# Shaping an antibody interface against an Aha1-like domain

The starting design was an antibody Fv, modelled with its heavy chain mainly against strands and loops of the target and its light chain reaching toward a helix. The target was an Activator of Hsp90 ATPase homologue 1/2-like C-terminal domain-containing protein from Bacteroidota. All structures and outcomes here come from computed predictions of the interface, not from measurements of affinity.

Target sequence: MEKNLTARASVTINAAPQKVWKALTTPALIKEWLMGTEVLTDWKEGSAINFTGEYEGKKYHDKGIIKKVVPDKLLEHTYWSSMSGKEDKPENYNLVTYKLDAKDGKTLLTLTQDNNKNEKEKEHSTENWKQVLKKLKEVAGR

Starting design: VH: QVQLQESGPGLVKPSQTLSLTCSFSGFSLSDPYTSVGWIRQPSGKGLEWLAHIWWDDDKNYNPSLKSRLTISKDTSKNQVSLKITSVTAADTAVYFCAHKQPGGRRKIYWGQGTLVTVSS VL: DIQMTQSTSSLSASVGDRVTITCRASQSVRKFLNWYQQKPGKAVKLLIYYANSLQSGVPSRFSGSGSGTDYTLTISSLQQEDFATYFCQQTNKLPLTFGQGTKLEIK

Computed backbone of the complex, before any changes:
Amino acid sequence: MEKNLTARASVTINAAPQKVWKALTTPALIKEWLMGTEVLTDWKEGSAINFTGEYEGKKYHDKGIIKKVVPDKLLEHTYWSSMSGKEDKPENYNLVTYKLDAKDGKTLLTLTQDNNKNEKEKEHSTENWKQVLKKLKEVAGR
Amino acid sequence: QVQLQESGPGLVKPSQTLSLTCSFSGFSLSDPYTSVGWIRQPSGKGLEWLAHIWWDDDKNYNPSLKSRLTISKDTSKNQVSLKITSVTAADTAVYFCAHKQPGGRRKIYWGQGTLVTVSS
Amino acid sequence: DIQMTQSTSSLSASVGDRVTITCRASQSVRKFLNWYQQKPGKAVKLLIYYANSLQSGVPSRFSGSGSGTDYTLTISSLQQEDFATYFCQQTNKLPLTFGQGTKLEIK
């Protein structure tokens, strides 16, 4: 019954929150830190967000719903990965939250992902997000 | 722990069919977006990607060799096989299999390789 | 097909040196570029994926950079165990293609 395990990763980015926000919400920039992934959404609460791409000849389509958008501060969306091996059912969606905190001319970005089924899944998600955030730091901080 | 091991005939005569098997552990080809592929390295030369097979049995082949290659899997045995027809001396190489894990991390694991010599 | 060129086939260096190995693609590979280490009798080891992402368990002295058609692998302070052959692979477009390799030798 325990499905509240939360993966957490953070990174400090040498840029103001507005610049980090632009990297989070501009499709051309998302492609750079999310390994060529195309993002389609209108960024409105309640709207679909779709992630598509291709990995060595195999196409993928991940998706979710935008939950919260607070410019320069908070982006929250649900997320289901077509590559996870889980059925596309509500119980298999994660809630992914990006929180931006201004800090001495820099931005502390904290990412959380809930609904990891066990400690192994939480650890794998945490490690994966750490690598993604390293890319986001590079893109947003240049 | 992911491990892959190639096995093959060692020696094959020209014009025959070369058959290779990759036996693996630590993952299943029933896992979505998992793949296993084959790469070869002729002596003193570079690496050449041959083919890979996905969990859903979708396949991709190097076009330069496509008419001669057949890749297949046996998910219950944790095996992937490659056949190369009508071999010549140019097919002499070390043959590697490799597994690519799904997700954003893109981990890749290679076997140790097996030498196949095509000789009369 | 995307051709991958490593213009240097062999490179001599000493322990402690900073070493840079280059790889050029015949067209943009959009950072879909891996670096591998190959030693005789051992499995090929992934070092870097997606141009500059360090594989788990790989020492931090290895780094990758580049975009478009031009990519580099850097070893910041060469160690004895780093003498090997290094090759790049593009994964942007099928067929997947490799550079011909750069052998790093003891000076």
């Amino acid at each position: 019954m325990e499905k509240n395990l939360t993966a957490r990763a953070s990174v400090t980015i040498n840029a103001a929150p507005q610049k980090v926000w632009k990297a989070l919400t501009t499709p051309a920039l998302i492609k750079e830190w999310l390994m060529g992934t195309e993002v389609l959404t209108d960024w409105k609460e309640g709207s679909a967000i779709n992630f598509t791409g291709e990995y060595e000849g195999k196409k993928y389509h991940d998706k979710g719903i935008i939950k919260k958008v607070v410019p320069d501060k908070l982006l929250e969306h649900t997320y289901w990965s077509s590559m996870s091996g889980k059925e596309d059912k509500p119980e298999n969606y994660n809630l992914v939250t990006y929180k931006l905190d201004a800090k001495d001319g820099k931005t502390l970005l904290t990412l959380t992902q809930d609904n990891n089924k066990n400690e192994k899944e939480k650890e794998h998600s945490t490690e994966n997000w750490k690598q993604v955030l390293k890319k986001l730091k590079e893109v947003a901080g240049r | 722990q992911v491990q892959l091991q190639e096995s093959g005939p060692g020696l094959v005569k020209p014009s025959q069919t070369l058959s290779l098997t990759c036996s693996f552990s630590g993952f299943s080809l029933s896992d979505p977006y998992t793949s296993v592929g084959w790469i070869r390295q002729p002596s003193g030369k570079g690496l050449e990607w041959l083919a890979h097979i996905w969990w859903d049995d979708d396949k991709n082949y190097n076009p330069s060799l496509k008419s001669r290659l057949t890749i297949s899997k046996d998910t219950s045995k944790n095996q992937v096989s490659l056949k190369i027809t009508s071999v010549t001396a140019a097919d002499t190489a070390v043959y590697f299999c490799a597994h690519k894990q799904p997700g954003g991390r893109r981990k890749i694991y290679w076997g140790q390789g097996t030498l196949v010599t095509v000789s009369s | 097909d995307i051709q991958m060129t490593q213009s240097t086939s062999s490179l001599s260096a000493s322990v402690g040196d900073r070493v840079t190995i280059t790889c050029r693609a015949s067209q943009s590979v959009r950072k879909f570029l891996n670096w591998y280490q190959q030693k005789p009798g051992k499995a090929v080891k992934l070092l870097i994926y997606y141009a500059n992402s360090l594989q788990s368990g790989v020492p931090s002295r290895f780094s990758g950079s580049g975009s478009g058609t031009d990519y580099t692998l850097t070893i910041s302070s060469l160690q004895q165990e780093d003498f090997a052959t290094y090759f790049c692979q593009q994964t942007n477009k099928l067929p997947l293609t490799f550079g011909q390799g750069t052998k790093l030798e003891i000076k």

Residues are numbered sequentially along each chain, not by an antibody scheme. Heavy-chain Lys100 formed a salt bridge with target Glu56, while heavy-chain Asp56 and Asp58 paired with target Lys58. Heavy-chain Tyr33, Trp54 and Trp55 also lay against that lysine. Light-chain aromatic residues gathered around target Met35, and light-chain Asn52 and Ser53 hydrogen-bonded to target Lys135.

## The CDR-H1 and CDR-H2 loops

Step 1 made heavy-chain Asp31Glu, lengthening an acidic CDR-H1 residue that had no stable contact with the target. The modelled interface was about as good as before, so the starting sequence remained the working design. Glutamate found no partner either, which probably left the extra methylene with little to do.

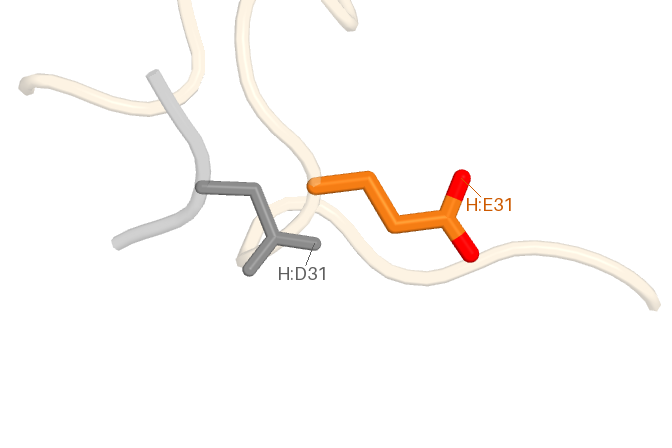
Heavy-chain Asp31Glu is shown with the old side chain gray and the new one orange; target residues, blue in close-ups, are too distant to appear here. In every panel, a dashed line is a polar contact in that particular model; the text follows the consensus of the predictions, so the two can differ.

Step 2 combined heavy-chain Pro32Val/Asp58Gln. The CDR-H1 proline had rested on target Gly85, and the CDR-H2 aspartate had formed a salt bridge with target Lys58. The predicted effect was neutral, and neither mutation was kept. Valine still met Gly85, while glutamine hydrogen-bonded to Lys58 and the backbone of target Gly57, possibly offsetting the lost charge pair.

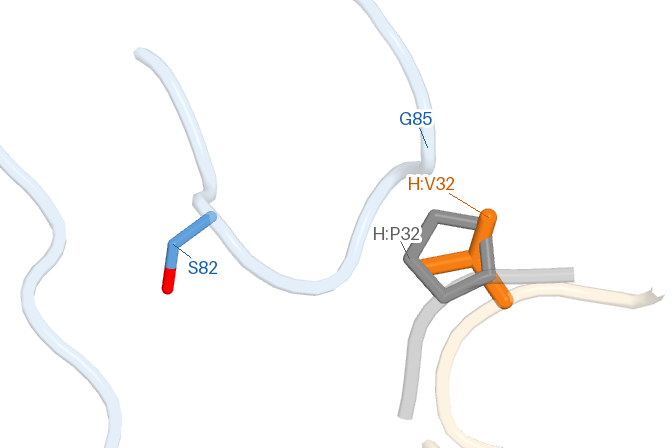
Heavy-chain Pro32Val appears beside target Ser82 and Gly85.

## The CDR3 loops

Step 3 paired heavy-chain Gly104Pro with light-chain Thr91Asn. The CDR-H3 glycine had only grazed target Met35 and Asn128, and the CDR-L3 threonine had lain against target Glu56. The modelled interface improved greatly, and both mutations entered the working design.

Proline settled against target Asn128 and Val132 on a helix, while asparagine kept the Glu56 contact and added a hydrogen bond. A proline ring supplies nonpolar surface and restricts a loop's backbone, and an amide can donate a hydrogen bond to an acidic residue. Either could have helped, but this step did not separate them.

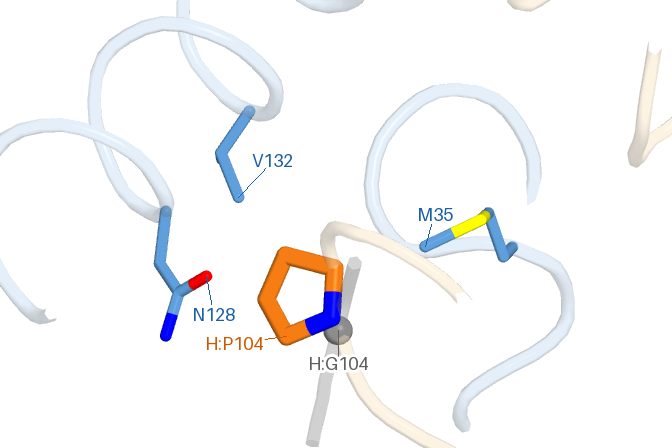
Heavy-chain Gly104Pro is shown with target Met35, Asn128 and Val132.

In step 4, heavy-chain Pro102Phe replaced a CDR-H3 residue that touched target Tyr55 and Met83. The predicted effect was positive, and Phe102 was carried forward. It retained both contacts and also reached target Tyr60. The larger aromatic ring probably made a fuller fit with this patch of two tyrosines and a methionine. Elsewhere, light-chain Tyr49 gained a hydrogen bond to target Gln131.

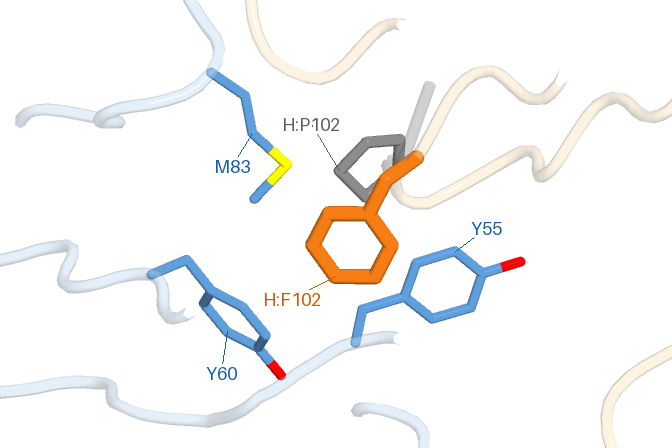
Heavy-chain Pro102Phe is drawn with target Tyr55, Tyr60 and Met83.

## The light-chain tyrosines and the neighboring CDR3 loops

Step 5, light-chain Tyr50Phe, removed the hydroxyl from a CDR-L2 ring lying against target Met35. The modelled interface neither improved nor deteriorated appreciably, and tyrosine stayed. Phenylalanine made the same contact, suggesting that the hydroxyl contributed little.

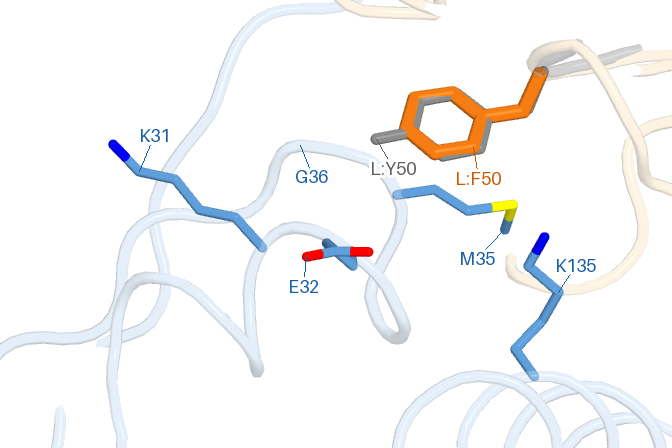
Light-chain Tyr50Phe appears with target Lys31, Glu32, Met35, Gly36 and Lys135.

Step 6 introduced heavy-chain Phe102Ile/Pro104Leu. Phenylalanine had spanned target Tyr55, Tyr60 and Met83, and proline had met target Asn128 and Val132. The predicted effect was strongly negative, and the pair was discarded. Isoleucine no longer reached Tyr60, whereas leucine kept both of proline's partners. Lost aromatic surface, a less constrained loop, or both could have been responsible.

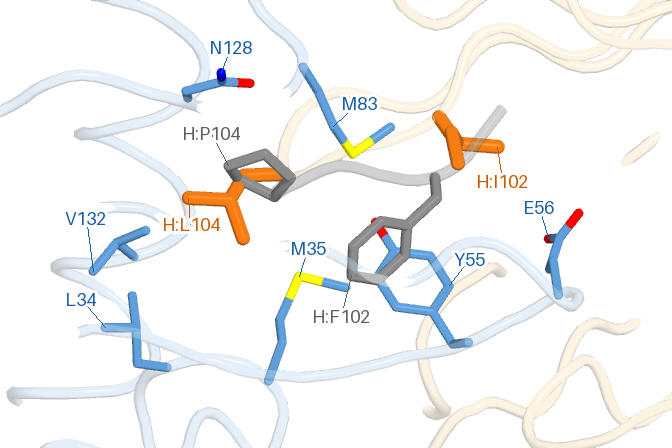
Heavy-chain Phe102Ile/Pro104Leu is shown among target residues including Tyr55, Met83, Asn128 and Val132.

Step 7 made light-chain Tyr49Asp in the framework, where tyrosine had touched target Met35 and hydrogen-bonded to target Gln131. The modelled interface deteriorated, so tyrosine was retained. Aspartate scarcely reached Met35 and lost the hydrogen bond, and CDR-H1 contacts also shifted. A short, charged side chain was probably a poor substitute for a ring beside methionine.

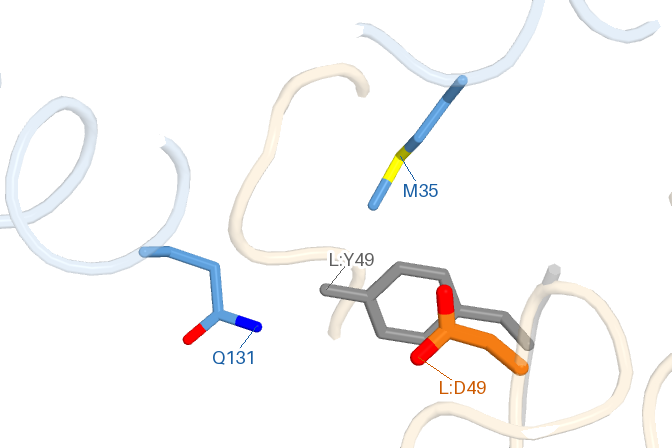
Light-chain Tyr49Asp is drawn beside target Met35 and Gln131.

In step 8, heavy-chain Pro104Ala removed the ring that sat against target Asn128 and Val132. This had a negative predicted effect and was not kept. Alanine touched target Asn128 and Gln131 but missed Val132, and the light-chain Tyr49 hydrogen bond disappeared. This single mutation supported a role for proline itself. Its advantage over alanine may have come from reaching Val132, from shaping the loop, or from both.

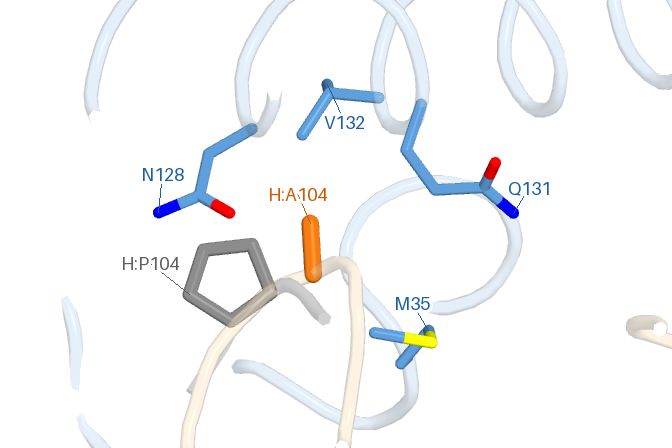
Heavy-chain Pro104Ala appears with target Met35, Asn128, Gln131 and Val132.

Step 9 joined heavy-chain Phe102Tyr with light-chain Asn91Ser. The phenylalanine had contacted target Tyr55, Tyr60 and Met83, and the asparagine had hydrogen-bonded to target Glu56. With this pair the modelled interface deteriorated, leaving the working design unchanged. Tyrosine kept the ring's partners, while serine touched Glu56 without the hydrogen bond. That loss was a plausible cause, but a cost of placing tyrosine's hydroxyl in the patch could not be excluded.

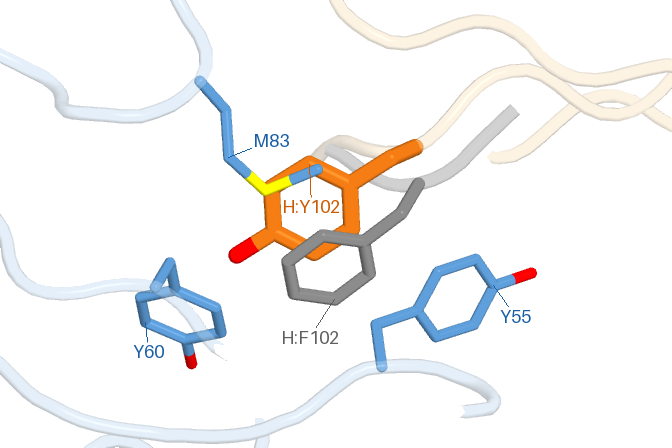
Heavy-chain Phe102Tyr is shown with target Tyr55, Tyr60 and Met83.

Step 10, heavy-chain Arg106Met, exchanged a CDR-H3 arginine that lay along target Met35 and Tyr55. The predicted effect was negligible, and arginine remained. Methionine kept only the Tyr55 contact. Arginine had made no salt bridge with the target, which may explain why a long, uncharged side chain served about equally well.

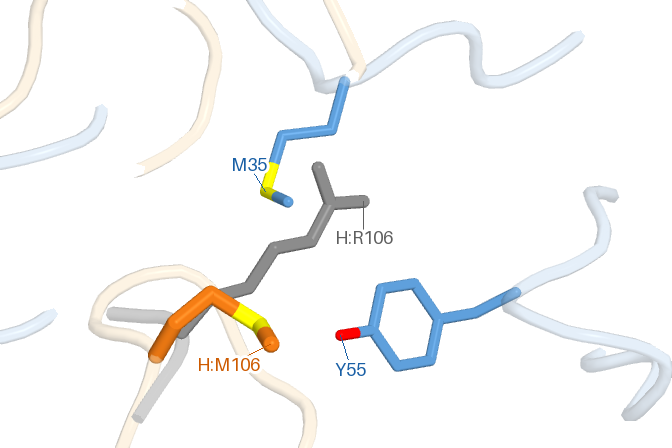
Heavy-chain Arg106Met is drawn with target Met35 and Tyr55.

## The heavy chain along the target's strands

Step 11 made heavy-chain Tyr33Gly. This CDR-H1 tyrosine had touched target Lys58, Tyr60, Ser82 and Met83 and hydrogen-bonded to the backbone of target Lys59. The modelled interface held roughly level, and the mutation was not adopted. Glycine merely brushed Met83, although heavy-chain Trp55 now reached that residue. Such rearrangement may have compensated, but the contacts did not fully explain why so large a loss was tolerated.

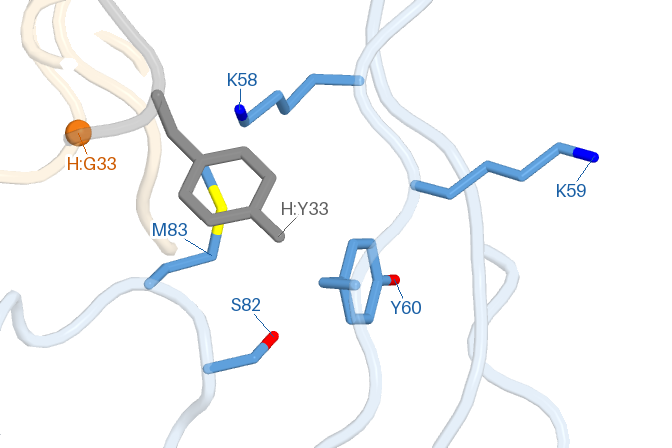
Heavy-chain Tyr33Gly appears with target Lys58, Lys59, Tyr60, Ser82 and Met83.

In step 12, heavy-chain Trp55Glu replaced a CDR-H2 ring resting against target Lys58. The predicted effect was negative, and tryptophan stayed. Despite its complementary charge, glutamate made no lasting target contact. The lysine already had heavy-chain Asp56 and Asp58 as partners, so a broad ring against its side chain was probably more useful than another acid.

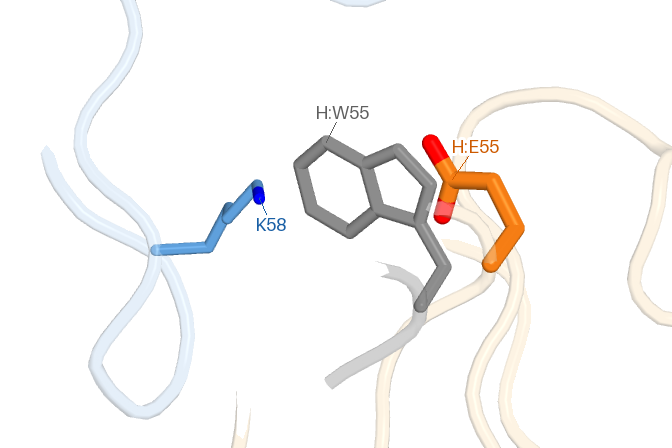
Heavy-chain Trp55Glu is shown beside target Lys58.

Step 13, heavy-chain Phe102Asp, put a carboxylate in place of the ring contacting target Tyr55, Tyr60 and Met83. The modelled interface deteriorated sharply, and the mutation was dropped. Aspartate lost that entire patch and only skimmed target His124. Burying a charge among largely nonpolar side chains is costly, which probably compounded the loss of aromatic packing.

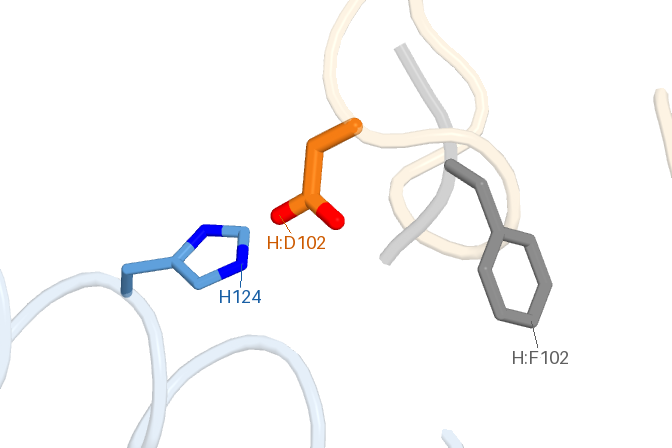
Heavy-chain Phe102Asp is shown near target His124, with the previous binder superimposed on the new pose.

Step 14 made heavy-chain Asp58Glu, extending the CDR-H2 acid that touched target Lys58 and formed a salt bridge with it. The prediction was essentially unchanged, and aspartate was retained. Glutamate preserved both interactions, suggesting that the flexible lysine could accommodate either length.

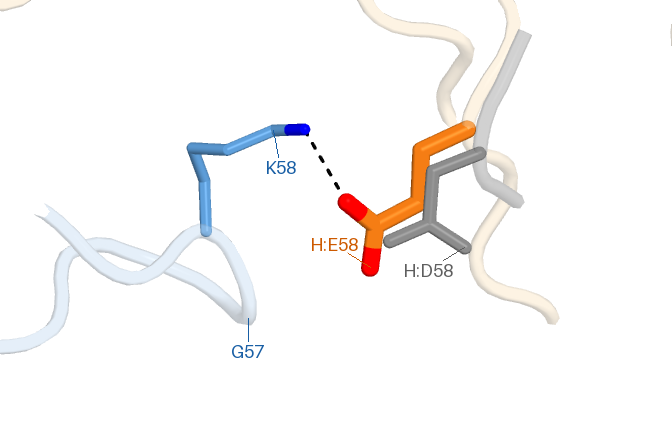
Heavy-chain Asp58Glu is drawn with target Gly57 and Lys58.

## The interface as a whole

The best design was the one reached in step 4, carrying heavy-chain Pro102Phe/Gly104Pro and light-chain Thr91Asn. Its modelled interface was greatly improved over the start and was predicted with confidence.

Final design: VH: QVQLQESGPGLVKPSQTLSLTCSFSGFSLSDPYTSVGWIRQPSGKGLEWLAHIWWDDDKNYNPSLKSRLTISKDTSKNQVSLKITSVTAADTAVYFCAHKQFGPRRKIYWGQGTLVTVSS VL: DIQMTQSTSSLSASVGDRVTITCRASQSVRKFLNWYQQKPGKAVKLLIYYANSLQSGVPSRFSGSGSGTDYTLTISSLQQEDFATYFCQQNNKLPLTFGQGTKLEIK

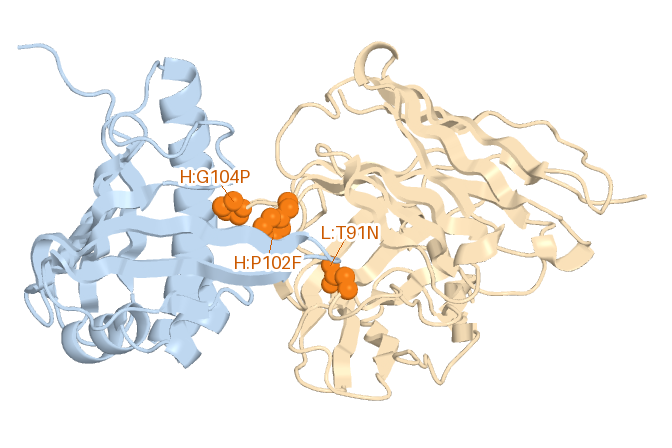
The final complex is shown with the target pale blue, the binder pale orange and the side chains that differ from the start as orange spheres.

Against this target, the predictions favor phenylalanine at heavy-chain 102, facing target Tyr55, Tyr60 and Met83, and proline at heavy-chain 104, against target Asn128 and Val132. They also favor keeping aromatic rings at heavy-chain 55, beside target Lys58, and light-chain 49, beside target Met35. Asparagine at light-chain 91 appears to suit target Glu56, although it was never changed alone. The salt bridges from heavy-chain Asp56 and Lys100 were present in the best design, but their importance went untested.

The models tolerated the substitutions tried at heavy-chain 31, 32, 33, 58 and 106 and at light-chain 50, without gain. They argue against alanine at heavy-chain 104, against the heavy-chain Ile102 and Leu104 pair, and against combining heavy-chain Tyr102 with light-chain Ser91. Most consistently, they disfavor exchanging a contacting aromatic ring for an acid, even beside a target lysine.